# Substitutions in a minibinder against an archaeal DUF3368 protein

The target is a DUF3368 domain-containing protein from Archaea.

Target sequence: MLILDTDIASAFAKAGHFDALIQLFGKVGITPMVYEELQTPLMHGYTYPDEIFDKAELVTISGEEQRDYLKLLDQHSKIGKGEIECMVVCRKRGFLFSSFDKKAMTLAKESGVKVMVAGAIFKGFLLKGVATKKEVLKIQQDIETSDNRSLEMEL

Starting binder sequence: MSEEERLRRRIYQGFLRQADVEFDFVVRRMRRRGATLEEIREAIVKGLAKVLEDAGEEAEKVYEEQVERAERVWEEVQEEARRQ

All structures here are computed models of the binder with its target, and all outcomes are predictions drawn from them, not measurements.

Round 1. Q: What does E58->Y do in a loop of the binder? A: The new design is predicted to bind better and becomes the best design so far. The glutamate has no lasting partner, whereas the tyrosine hydrogen bonds to target R67. Binder K50 also gains contacts with target T60 and the L58 backbone, so the benefit may come partly from a wider adjustment of the fit.

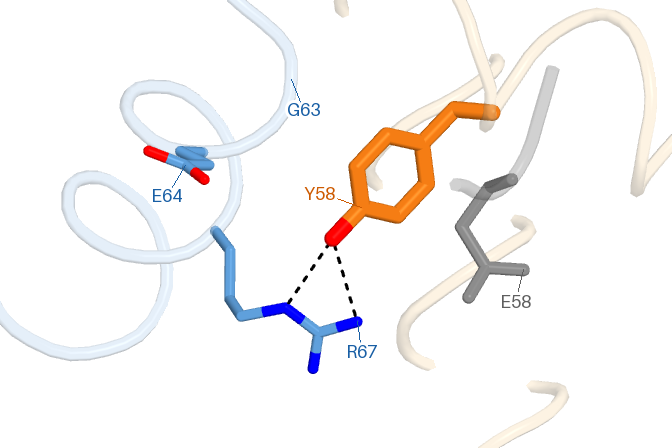
E58->Y beside target G63, E64 and R67, with the old binder laid onto the new pose, the old side chain gray, the new one orange and target residues blue. The close-ups each come from a single predicted structure, whose polar contacts are dashed; only those that persist from model to model count as bonds in the text.

Round 2. Q: How does G14->S in the binder's first helix fare? A: It ranks about the same, and glycine stays. The glycine backbone already hydrogen bonds to target Q66, and serine bonds to that same residue. There seems to be room for a small side chain, but it brings no new partner.

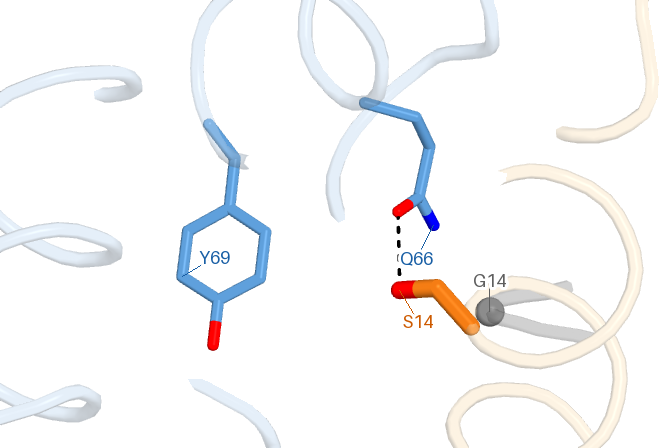
G14->S with target Q66 and Y69.

Round 3. Q: What follows from reversing a charge on that helix with R17->E? A: The design is predicted to bind far worse, so arginine is kept. Binder R17 lies against target E36, while the glutamate holds no stable contact, and binder K50 and D54 lose interactions with target T60. A likely cause is that a negative side chain now faces an acidic target residue where a positive one was well matched.

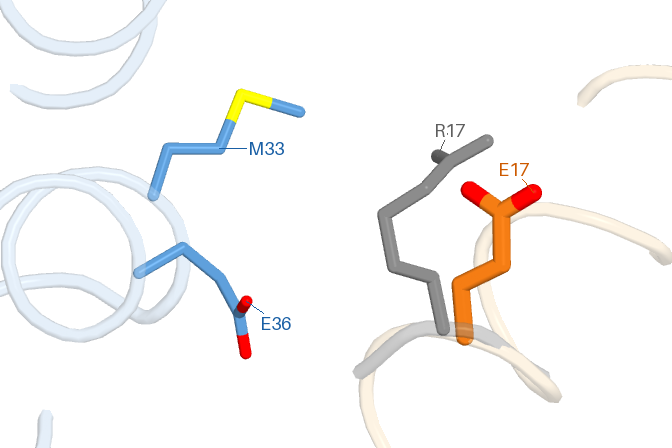
R17->E with target M33 and E36.

Round 4. Q: Further along the helix, what is the effect of R28->I? A: It is strongly disfavored by the calculation and is dropped. Binder R28 hydrogen bonds to target Y35, forms a salt bridge with D50 and rests against F53. Isoleucine only grazes Y35, and nearby binder R32 loses its salt bridge to target D54. This mixed aromatic and acidic patch probably needs both the reach and the charged tip of arginine.

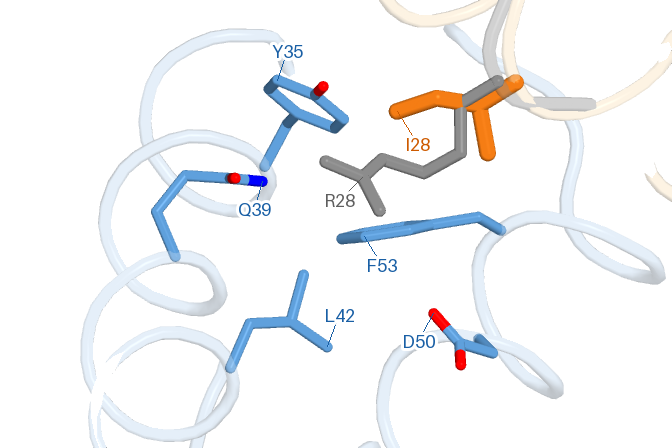
R28->I among target Y35, Q39, L42, D50 and F53.

Round 5. Q: What happens with R10->Y, earlier in the same helix? A: Predicted binding is essentially unchanged, and R10 remains. Both side chains lie against target L70, but only arginine forms a salt bridge with target D74. That bridge may contribute little, or new contacts elsewhere, such as binder R29 against target D54, may offset its loss.

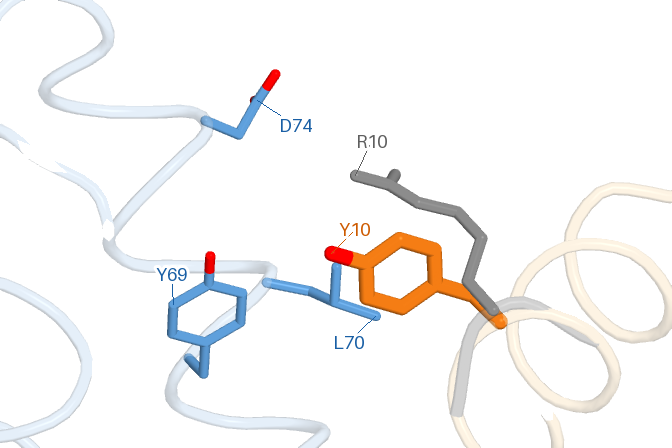
R10->Y near target Y69, L70 and D74.

Round 6. Q: Back in the binder loop, how does Y58->H compare? A: It ranks worse, so tyrosine stays. Histidine does not keep the hydrogen bond to target R67 and finds no other partner. Bonds from binder G14 to target Q66 and from binder K50 to the target L58 backbone also disappear, so the penalty may reflect these wider losses more than the bond to R67 alone.

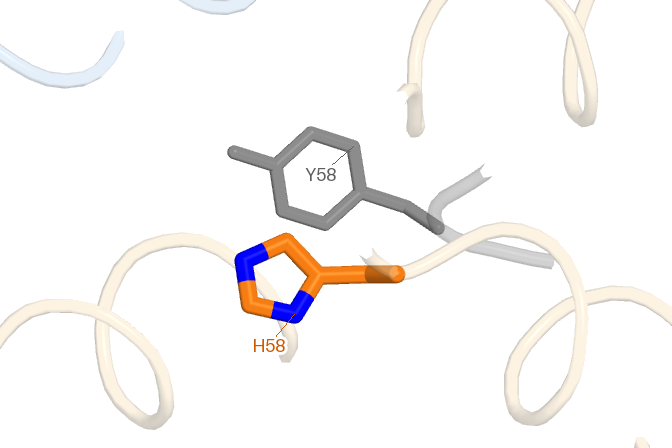
Y58->H with the old binder laid onto the new pose and no target residue close enough to draw.

Round 7. Q: What does D54->V do in the binder's second helix? A: It is expected to reduce affinity and is not carried forward. Binder D54 hydrogen bonds to target T60, sits against I61 and shares a backbone hydrogen bond with G63. Valine makes only glancing contact with I61 and G63, and binder K50 lets go of target L58 and T60. The likely cost is that polar contacts along this stretch are lost with little to replace them.

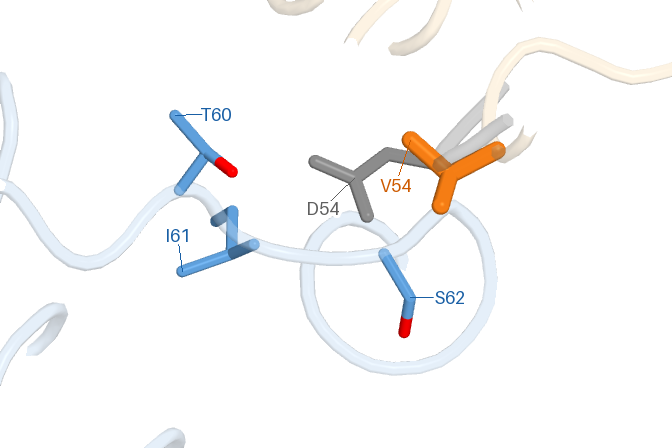
D54->V beside target T60, I61 and S62.

Round 8. Q: How do F15->S and R17->Q fare together in the first helix? A: The predicted effect is strongly negative, and neither is kept. Binder F15 covers target S62, G63 and Q66, whereas serine just brushes Q66. Glutamine gives up the contact that R17 makes with target E36. Round 3 makes the loss of arginine a plausible cause, but this pair does not separate the two effects.

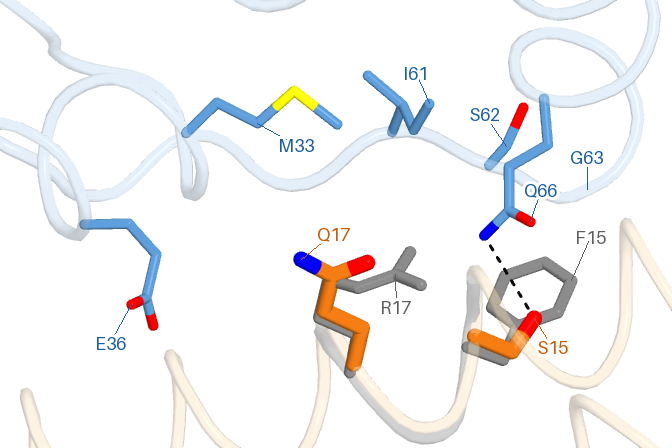
F15->S and R17->Q with target M33, E36, I61, S62, G63 and Q66.

Round 9. Q: And what of Y12->R with F15->L, on the same helix? A: The pair is favored by the calculation, and both enter the best design so far. Binder position 12 has no persistent target contact before or after. Leucine keeps the contacts with target G63 and Q66 but not S62, while binder E4 gains a salt bridge to target R67. The helix may settle a little differently, though neither substitution can take the credit alone.

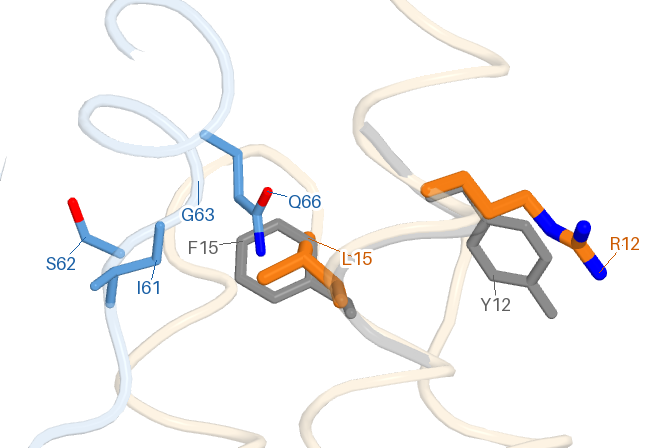
F15->L and Y12->R with target I61, S62, G63 and Q66.

Round 10. Q: What comes of Q66->M in the binder's third helix? A: It is expected to enhance affinity and is carried forward. Neither side chain engages the target in a sustained way. Elsewhere, binder R28 gains contact with target L42, and binder R17 loses its packing against target E36. These contacts do not explain the gain, although methionine suits helices and might help the binder's own fold.

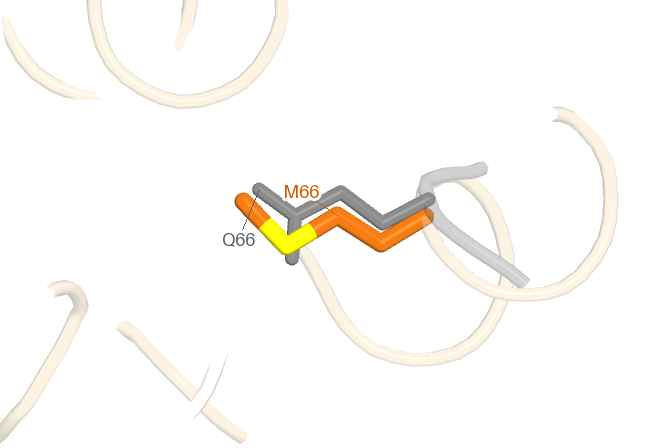
Binder Q66->M, with no target residue near enough to draw.

Round 11. Q: Near the binder's N terminus, what does E4->W change? A: The predicted effect is neutral, and E4 stays. Tryptophan loses the salt bridge to target R67 and finds no surface to rest on. A close approach between binder R8 and target R67, both positive, also disappears, so a lost attraction and a relieved repulsion may roughly cancel.

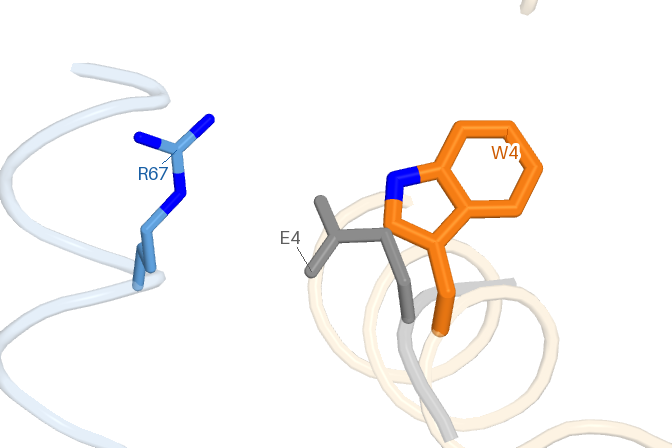
E4->W with target R67.

Round 12. Q: How does the binder respond to L15->A? A: It ranks level with the best design so far, which keeps leucine. Leucine touches target G63 and Q66, while alanine scarcely reaches Q66, and no other contacts change. The leucine's packing therefore seems to add little in this design.

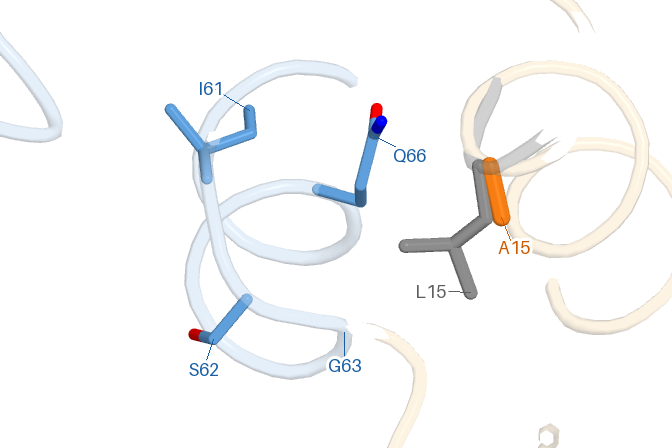
L15->A near target I61, S62, G63 and Q66.

Round 13. Q: What is the result of E4->D together with D24->A, both in the first helix? A: The calculation has no clear preference, and neither is adopted. The shorter aspartate at position 4 loses the salt bridge to target R67, and alanine loses the hydrogen bond and most of the contact with target Y35. Binder R28 meanwhile leaves target L42 and adds interactions with target D50 and D54, which may compensate.

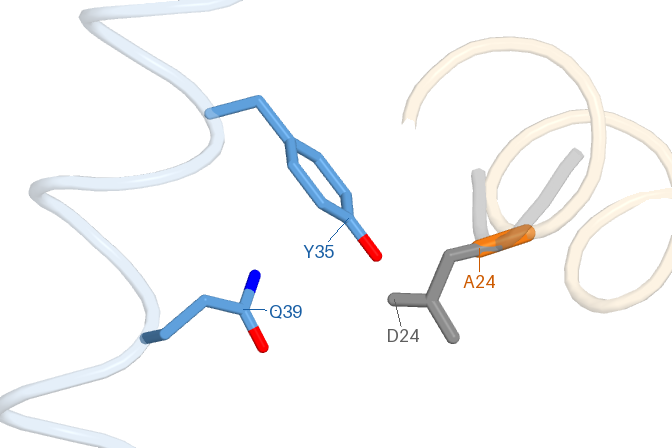
D24->A beside target Y35 and Q39.

Round 14. Q: What does Y58->Q do in the binder loop? A: The design is predicted to bind about as well, and tyrosine is retained. Binder Y58 now touches target G63 as well as bonding to R67, and glutamine does neither, so those contacts appear dispensable here. Unlike histidine in round 6, glutamine leaves the other contacts intact. That may explain the difference, though the surrounding design has also changed.

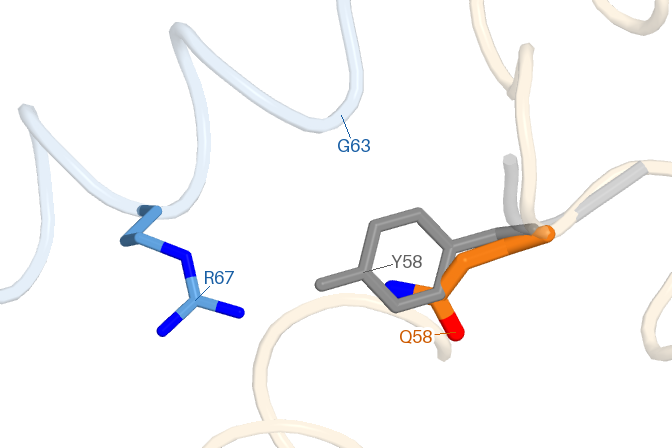
Y58->Q with target G63 and R67.

Round 15. Q: Late in the first helix, how does R31->T fare? A: Expected affinity hardly moves, and R31 stays. Neither residue has a regular partner on the target, and the interface is undisturbed. The contrast with binder R17 and R28 suggests that an arginine's value depends on what it faces.

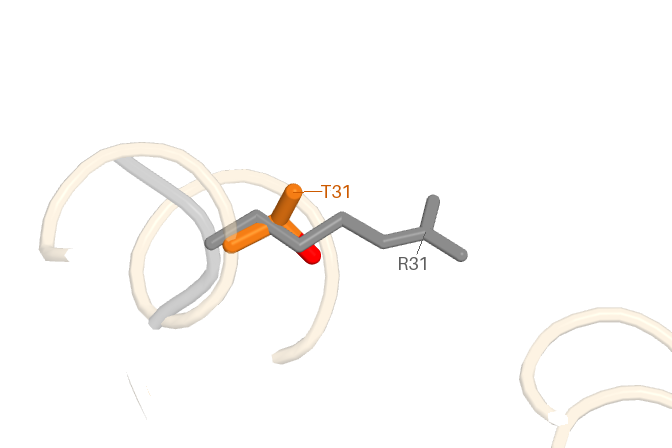
R31->T, with no target residue close enough to be shown.

Round 16. Q: What happens when F25->Y adds a hydroxyl to a ring on the first helix? A: It ranks about the same, so phenylalanine is kept. Both rings nestle among target Y35, F53 and L58. Tyrosine adds a hydrogen bond to the target A56 backbone, but binder R29 loses its own bond there, and binder R33 loses one to the target D54 backbone. The new bond looks more like a trade than an addition.

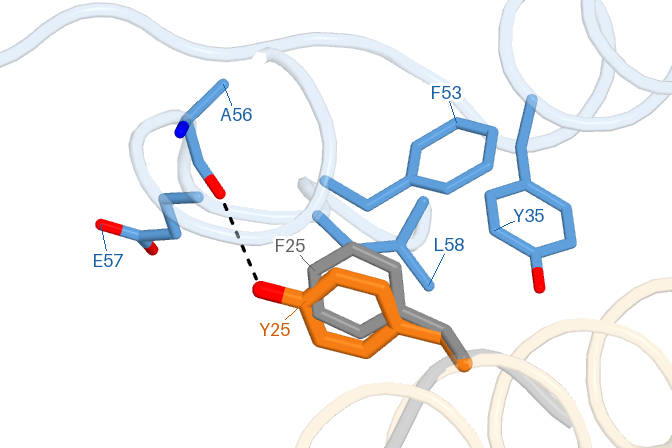
F25->Y among target Y35, F53, A56, E57 and L58.

Round 17. Q: In the binder's second helix, what do D54->I and A55->S do together? A: Predicted binding is little changed, and neither is taken up. Isoleucine gives up the hydrogen bonds to target T60 and G63 but lies against I61 and S62, while position 55 only skims G63 either way. Isoleucine may recover through packing what valine could not in round 7, but the accompanying serine and the changed background leave that uncertain.

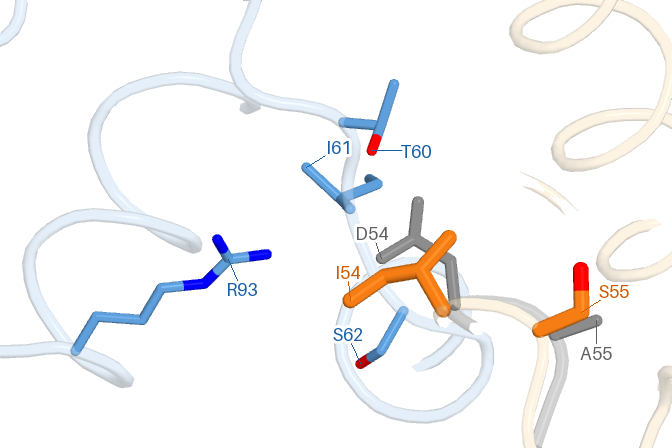
D54->I and A55->S with target T60, I61, S62 and R93.

The best design overall is the one from round 10, carrying Y12->R, F15->L, E58->Y and Q66->M. It ranks far better than the starting binder, and its interface is modelled with confidence.

Final binder sequence: MSEEERLRRRIRQGLLRQADVEFDFVVRRMRRRGATLEEIREAIVKGLAKVLEDAGEYAEKVYEEMVERAERVWEEVQEEARRQ

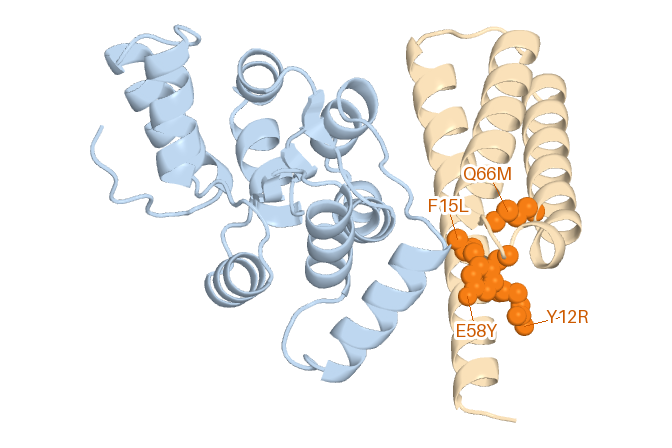
The whole final complex, with the target pale blue, the binder pale orange and the side chains that differ from the start as orange spheres.

What does this target want from a binder? The predictions favor a long helix that presents positive side chains to the target's acidic residues. The clearest cases are binder R17, facing target E36, and binder R28, which reaches target D50 while lying against L42 and F53. Between them, binder V21 and F25 cover the hydrophobic surface around target Y35 and L58, and either phenylalanine or tyrosine serves at 25. Binder Q18 bonds to the target I61 backbone, and binder R32 pairs with target D50 and D54, although these two, like V21, are untested by substitution.

On the second helix, the favored design uses K50 and D54 to hydrogen bond along the target stretch from L58 to G63. In the binder loop, tyrosine at 58 is favored over glutamate and histidine, though glutamine matches it in the later design. The calculation also favors binder R12 and L15 as a pair, and M66, even though positions 12 and 66 hold no lasting contact with the target.

The predictions argue most strongly against giving up the arginines at binder positions 17 and 28, and also against valine at 54 and histidine at 58. Positions 4, 10, 14, 24 and 31 tolerate the substitutions tried, as does 15 with alanine, so a contact seen in a model is not always one that predicted binding depends on.